Nanobody substitutions against a VapC ribonuclease

A serine at the end of a helix, just ahead of a leucine-proline loop, marks this largely hydrophobic site on a VapC toxin family PIN domain ribonuclease from Actinomycetota. The binder is a nanobody. All structures and binding outcomes here are computational estimates, and none has been measured.

Target sequence: MESKKIILDTSAILTYFEGEEGKKTVEEFLIESASHEIELFIPFSAAIEFYYINFNSQGEETANQRFAMLMSLPVEVLKSIDEPYMIQAGRLKASYPISFADALIAAYVYLENASLVHKDPEYLTLENEINLITLPLKNKLT

Starting nanobody: QVQLVESGGGLVQVGGSLRLSCVVSGSYFEYVRIGWYRQAPGKRREMVADIIPLGLIVYAGSVKGRFTISRDNAKKTSYLQMNNVKPEDTGVYYCRLKVIEEYWGQGTQVTVSS

The predicted pose of the binder on its target:
């Protein structure tokens, strides 16, 4: 139980790649993972979202290059879609006002007992289910 | 087909310096993770230095402040500058390119003598 598990959602990945506010937090996790101090993951669905976001904004060649860079980060891609995962993703989608995409991510966070690094306010409705690390938002009003 | 060839190893005295080079040939995506690992006899291969995409650099604690990793993407080459070497730095040094697949060189021997 001493190993810390961190999951990056799509917005956290993009924060690093686009250099957005909060990038230092993501950089620290990447360094810690490369030094074997934490376990750092990305869900398969976040990799899919990362790819099509880059494809749509910058074209296929750039999407392929950035995907290769994503896969070369010190992260492990969570790919298992077994029965416990299906049930938890379904339960979270049914119980909270979140998108299907966010439910797929949140299910891994729940099952791994991890902390989710994100920018999506939608996840705040899950604060009693999963541990959240919220990155700064660009358009926040305080 | 990606190949990595290390060079620059050899005998170096304690406190001395040595520069290793790793030339990458073949078709691969640029700006991906490249690093240096080492293995002493009877020990596990360990990370020495790593360049993570978008410019993050990580060093093993035992070499921080003494070793510097760099890359020249135009020359498809990574360098490991080893300064103030110690006997515990002795081993075979390998470069690693990590994309979806990982690729290793055959290694270059570094021997630190007093």
């Amino acid at each position: 139980m001493e190993s810390k598990k961190i999951i990056l959602d799509t917005s956290a990945i993009l924060t690093y790649f686009e250099g957005e506010e909060g990038k230092k937090t993501v950089e620290e996790f990447l360094i810690e993972s490369a030094s074997h101090e934490i376990e750092l993951f990305i869900p398969f669905s976040a990799a899919i979202e990362f790819y099509y976001i880059n494809f749509n904004s910058q074209g296929e060649e750039t999407a392929n290059q950035r995907f290769a860079m994503l896969m070369s980060l010190p992260v492990e891609v969570l790919k298992s879609i077994d029965e416990p995962y299906m049930i938890q993703a379904g339960r979270l989608k049914a119980s909270y006002p979140i998108s299907f995409a966010d439910a797929l991510i949140a299910a891994y966070v729940y099952l791994e007992n991890a902390s989710l690094v994100h920018k999506d306010p939608e996840y705040l409705t899950l604060e009693n289910e999963i541990n959240l690390i919220t990155l700064p938002l660009k358009n926040k009003l305080t | 087909q990606v190949q990595l060839v290390e060079s620059g190893g050899g005998l170096v005295q304690v406190g001395g310096s040595l520069r290793l080079s790793c030339v990458v040939s073949g078709s691969y995506f640029e700006y991906v993770r490249i690093g240096w690992y080492r293995q002493a006899p009877g020990k596990r291969r360990e990370m020495v230095a790593d360049i993570i995409p978008l410019g993050l650099i990580v060093y093993a604690g035992s070499v921080k402040g003494r070793f510097t990793i760099s890359r020249d993407n135009a020359k498809k080459t990574s360098y490991l500058q080893m300064n103030n070497v110690k006997p515990e730095d002795t081993g075979v040094y390998y470069c690693r390119l990590k994309v979806i697949e990982e690729y290793w060189g055959q290694g270059t021997q570094v021997t630190v003598s007093s």

Numbering runs sequentially along each chain rather than following an antibody scheme. Substitutions are always in the binder, and each variant is made from, and compared with, the best design so far.

Variant 1. In CDR2, L56 rests against target E27, L30 and I31. What does L56->W do? Prediction: The substitution is expected to reduce affinity sharply, and no reliable binding pose emerges. The indole ring is probably too bulky for this spot on the helix. The starting design stays.

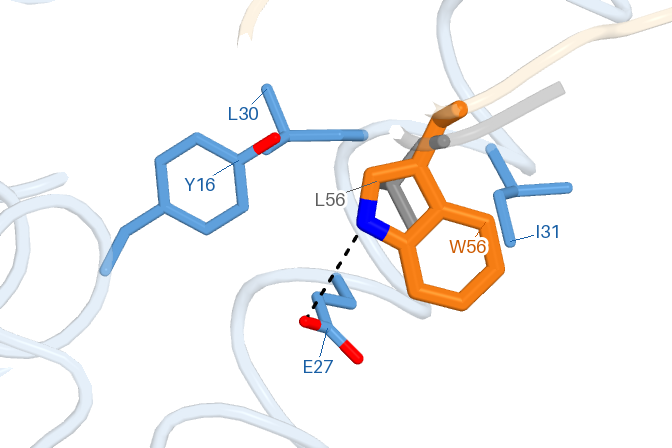
L56->W near target E27, L30 and I31, with the old side chain in gray, the new one in orange and target residues in blue. In every panel, a dashed line is a polar contact in that particular model; some don't hold up in repeat predictions, and the text doesn't count them.

Variant 2. How does L56->S fare against the same target residues? Prediction: It is predicted to be highly damaging. Serine hydrogen-bonds to target E27 and still touches I31, but loses L30. Binder I52 gains target I31, while binder V58 loses target A34. A polar bond apparently cannot replace leucine's hydrophobic coverage, and leucine stays.

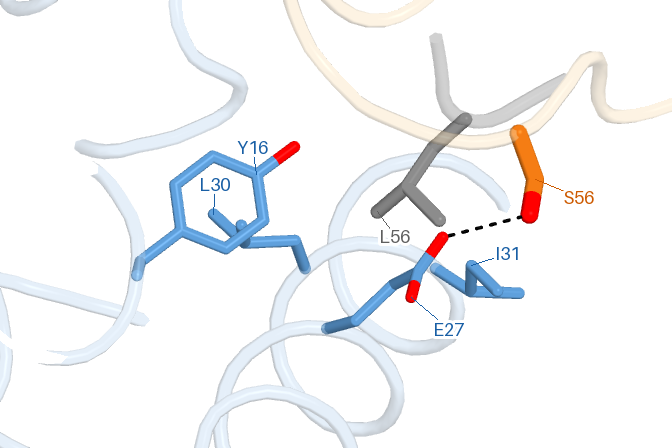
L56->S beside target E27, L30 and I31.

Variant 3. Y31 in CDR1 only grazes target M69, and I100 in CDR3 contacts target M71. What follows from Y31->V + I100->Y? Prediction: The pair is predicted to be advantageous and is carried forward. Binder V31 settles against target M69, Y100 spreads over target F67, A68 and M71, and binder K98 gains a hydrogen bond to the target M71 backbone. Better nonpolar packing is a plausible reason, though either substitution could be responsible.

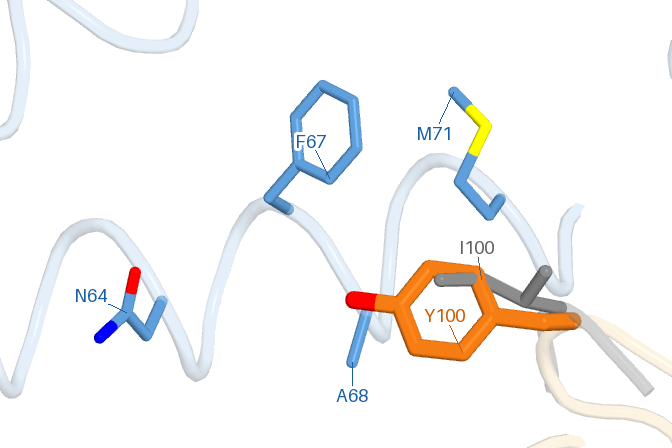
I100->Y with target F67, A68 and M71.

Variant 4. Binder V32 brushes target S72, and I52 lies against target P74. Binder P53 contacts target M69, S72 and L73, and its backbone hydrogen-bonds to target Y16. What is the effect of V32->E + I52->E + P53->I? Prediction: A large loss of affinity is expected, with no dependable pose, so the set is dropped. Placing carboxylates against a mostly nonpolar surface may be costly, as may removing proline's constraint on CDR2.

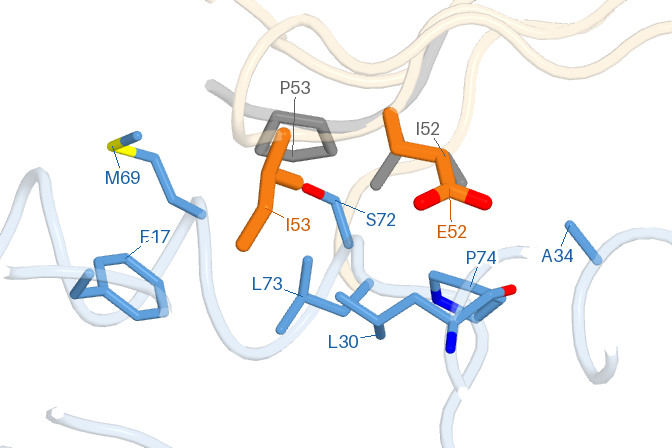
P53->I and I52->E laid onto the earlier design's pose, near target M69, S72, L73 and P74.

Variant 5. Binder R33 leans on target S72 and P74. K98 contacts target S72 and bonds to the M71 backbone, while V99 skims target A68, M71 and S72. How does R33->N + K98->H + V99->N compare? Prediction: The combination is predicted to be severely damaging and is discarded. Both asparagines make only glancing contact. H98 touches target S72 and bonds to it through its own backbone, but the M71 bond is gone. Looser packing around the helix end may contribute, though no single substitution can be blamed.

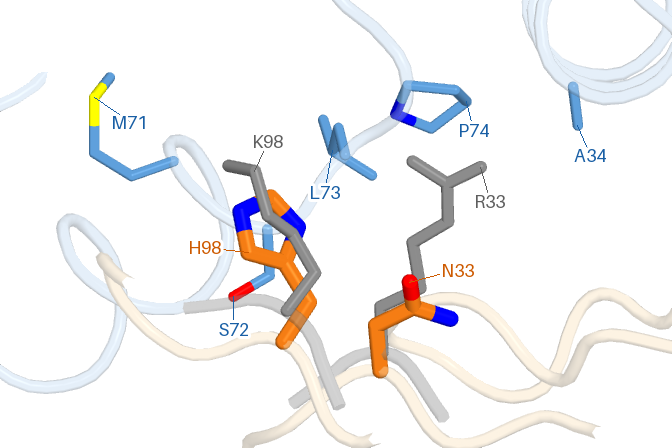
K98->H and R33->N around target M71, S72 and P74.

Variant 6. Binder P53 sits against target Y16, M69, S72 and L73, and K98 against target M71 and S72. What happens with P53->E + K98->S? Prediction: Expected affinity falls steeply, and the variant cannot be placed with confidence. Glutamate would bring charge into hydrophobic surroundings, and serine lacks lysine's reach, so either could be at fault. Neither is kept.

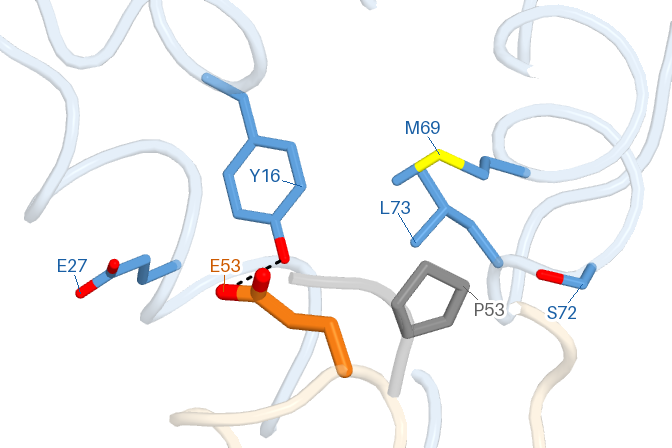
P53->E among target Y16, M69, S72 and L73.

Variant 7. What does P53->H do alone, at the position that bonds to target Y16 and contacts M69, S72 and L73? Prediction: It is expected to reduce affinity greatly, so proline stays. Histidine retains the backbone bond and the M69 and L73 contacts, losing only S72, which hardly explains so large an effect. Proline's compact, rigid ring may hold the loop in a suitable shape.

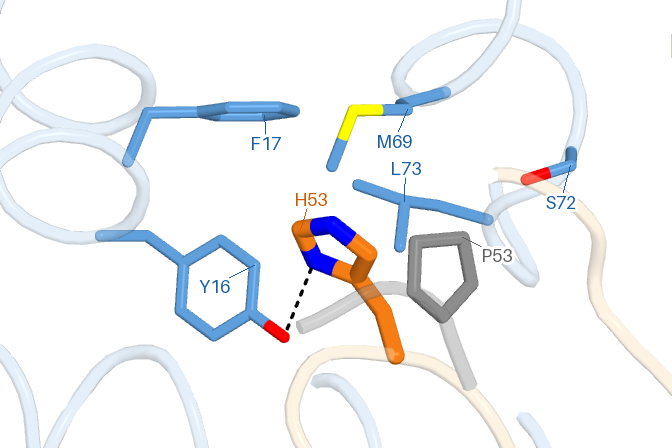
P53->H with target Y16, M69, S72 and L73.

Variant 8. Binder F29 now has no consistent target contact, R33 touches target S72 and P74, and Y100 covers target F67, A68 and M71. What comes of F29->W + R33->K + Y100->V? Prediction: The set is predicted to be very damaging, yields no credible pose and is dropped. Valine would cover less of the helix than tyrosine, but the other substitutions may matter too.

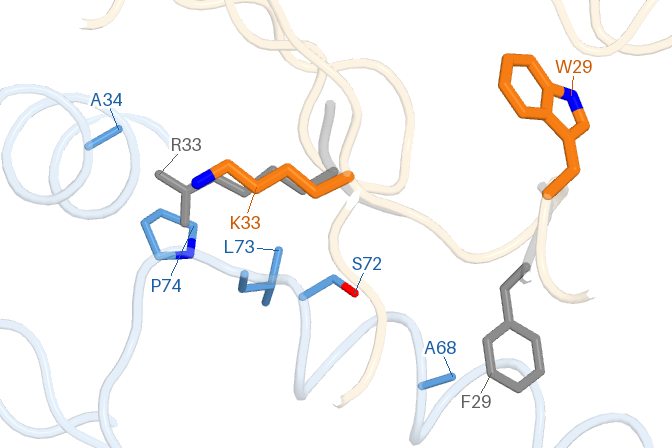
R33->K and F29->W near target A68, S72 and P74.

Variant 9. With binder R33 lying against target S72 and P74, what does R33->S do by itself? Prediction: It is expected to enhance affinity, and the variant becomes the best design so far. Serine gives up P74 but touches target S72 and hydrogen-bonds to it through its own backbone. Binder V32 gains target A68, while K98 loses its bond to target M71. A small side chain may let CDR1 sit more snugly on the helix end.

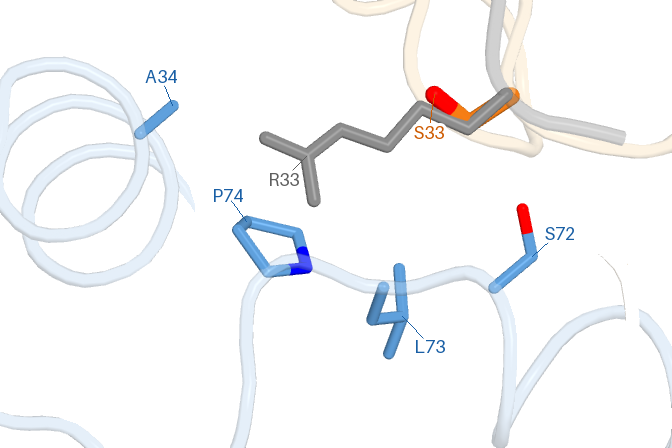
R33->S beside target S72 and P74.

Variant 10. In CDR2, V58 meets target I31 and A34. How does V58->I fare? Prediction: It is predicted to be tolerated, with no clear gain, so valine stays. Isoleucine keeps both partners. Binder I52 picks up target L30 and L73, and binder S33 trades packing against target S72 for a bond to that residue's backbone. The patch seems to accept either branched hydrophobic side chain.

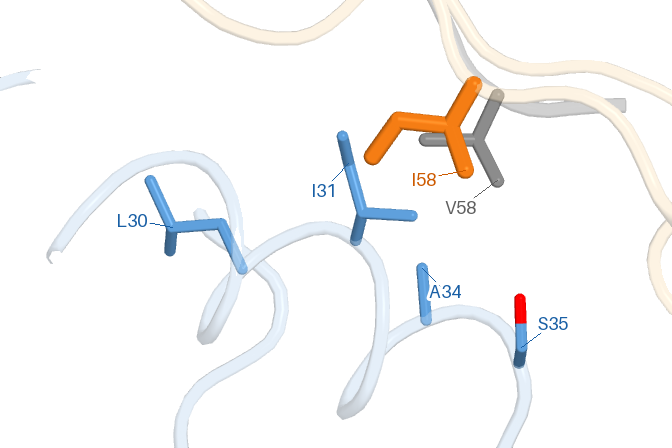
V58->I against target I31 and A34.

Variant 11. Binder L54 nestles against target Y16, F17 and M69, V58 contacts target I31 and A34, and V99 skims target A68, M71 and S72. What results from L54->F + V58->K + V99->A? Prediction: A major drop in affinity is expected, and no convincing pose is found. Phenylalanine may crowd the target's aromatic rings, or lysine may suit its nonpolar neighbours poorly. The set is left behind.

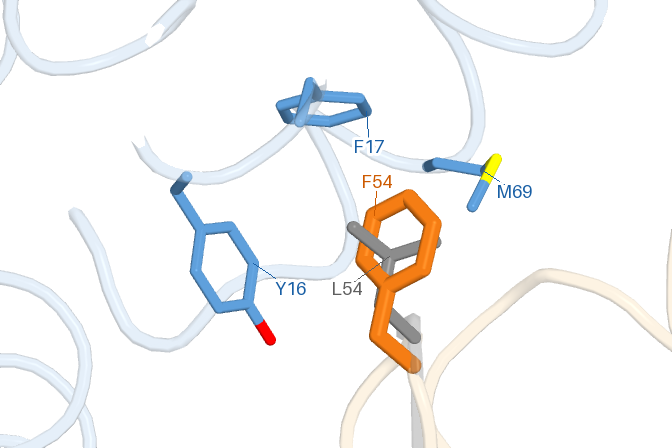
L54->F with target Y16, F17 and M69.

Variant 12. What does V58->Q alone do where valine meets target I31 and A34? Prediction: This substitution is predicted to be strongly damaging and is not kept. Glutamine makes only faint contact with target I31, A34 and S35. Taken with the isoleucine result, this suggests that the position needs firm hydrophobic packing.

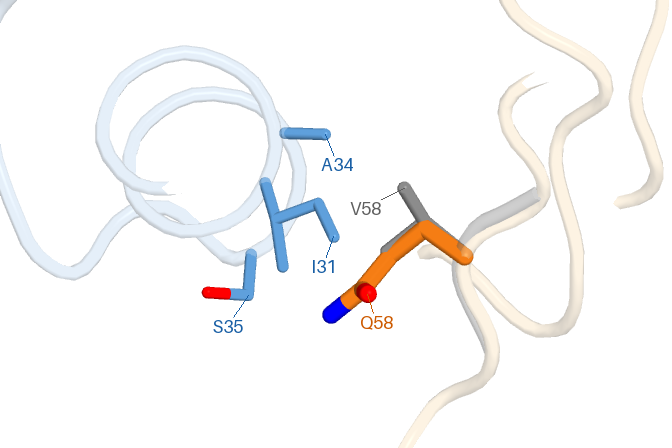
V58->Q near target I31, A34 and S35.

Variant 13. Binder Y28 rests on target Q65 and A68, L56 on target E27, L30 and I31, and Y100 on target F67, A68 and M71. How does Y28->W + L56->R + Y100->P compare? Prediction: The trio is expected to reduce affinity drastically, gives no reliable pose and is dropped. Arginine might pair with target E27 but would sacrifice leucine's fit, and proline could distort CDR3. Their effects cannot be separated from that of the tryptophan.

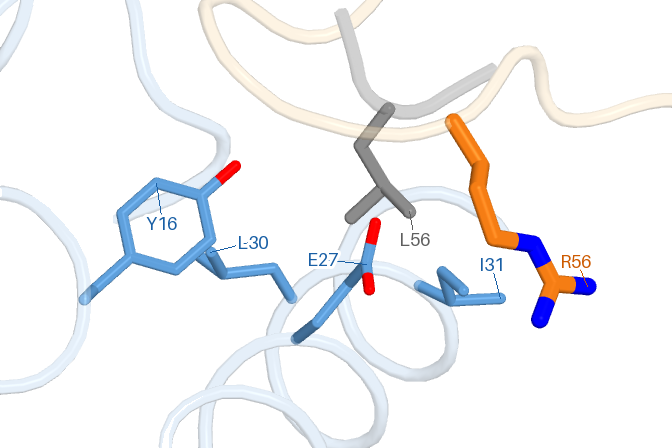
L56->R beside target E27, L30 and I31.

Variant 14. Binder S33 and K98 each touch target S72 and bond to it through their backbones, while I52 contacts target P74. What is the effect of S33->T + I52->L + K98->I? Prediction: Together they are predicted to be advantageous, and all are carried forward. T33 keeps the backbone bond and adds side-chain hydrogen bonds to the hydroxyl and backbone of target S72. L52 retains target P74, I98 touches target S72 without the bond, and binder P53 loses its S72 contact. Threonine's richer bonding may help, but it is not tested alone.

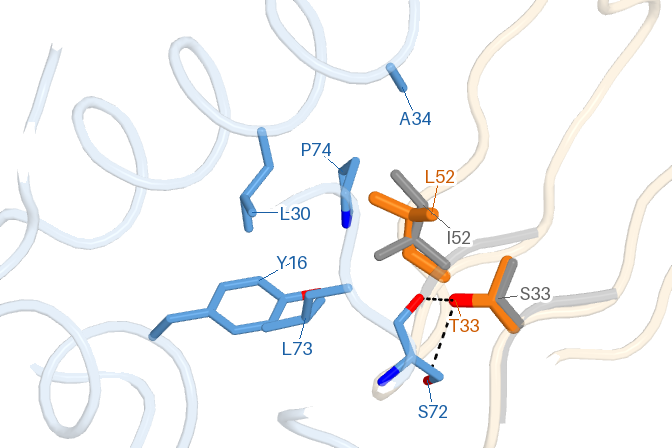
I52->L and S33->T around target S72, L73 and P74.

Variant 15. Binder V32 fits against target A68 and S72. What does V32->Y do? Prediction: It is expected to reduce affinity, so valine stays. Tyrosine keeps both contacts, and binder I98 gains a backbone bond to target S72. However, binder Y28 loses target Q65 and A68, and T33 stops packing against target S72. The larger ring probably nudges neighbouring CDR1 residues away from the helix.

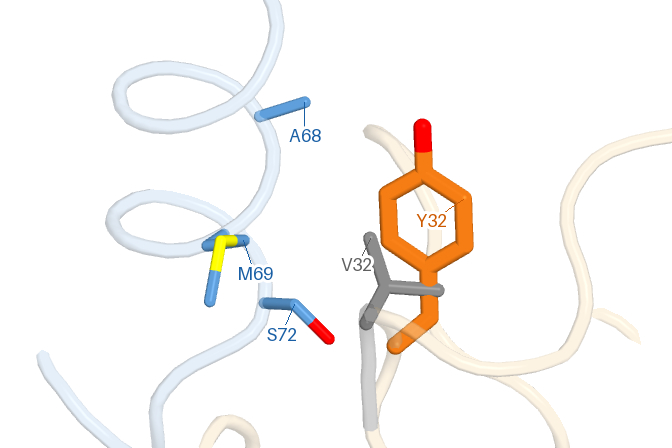
V32->Y with target A68, M69 and S72.

The best design overall is variant 14, which differs from the start by Y31->V + R33->T + I52->L + K98->I + I100->Y. Its interface is modelled with confidence, and it is predicted to bind far better than the starting nanobody.

Final sequence: QVQLVESGGGLVQVGGSLRLSCVVSGSYFEVVTIGWYRQAPGKRREMVADILPLGLIVYAGSVKGRFTISRDNAKKTSYLQMNNVKPEDTGVYYCRLIVYEEYWGQGTQVTVSS

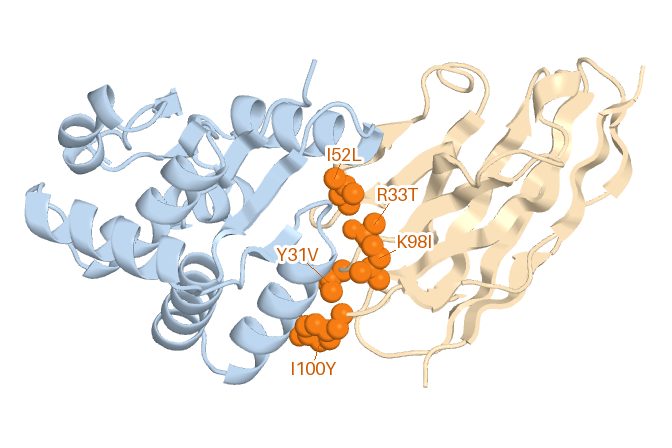
The final complex, with the target in pale blue, the binder in pale orange and side chains that differ from the start as orange spheres.

The predictions favor a binder that combines close hydrophobic packing with hydrogen bonds to target S72 and Y16. In CDR2, they favor proline at 53 against target M69 and L73, leucine at 56 against target L30 and I31, and valine or isoleucine at 58 against target I31 and A34. Binder L52 covers target P74 and L54 meets target Y16, F17 and M69, though neither position is varied alone.

In CDR1, the predictions favor a small hydroxyl-bearing residue at 33 facing target S72 and a compact valine at 32, with Y28 and V31 lying along the target helix at Q65, A68 and M69. In CDR3, Y100 spans target F67, A68 and M71 and I98 touches target S72, each supported as part of a combination. The changes predicted to be worth avoiding are large rings at binder positions 32 and 56, polar side chains at 56 and 58, and replacement of P53.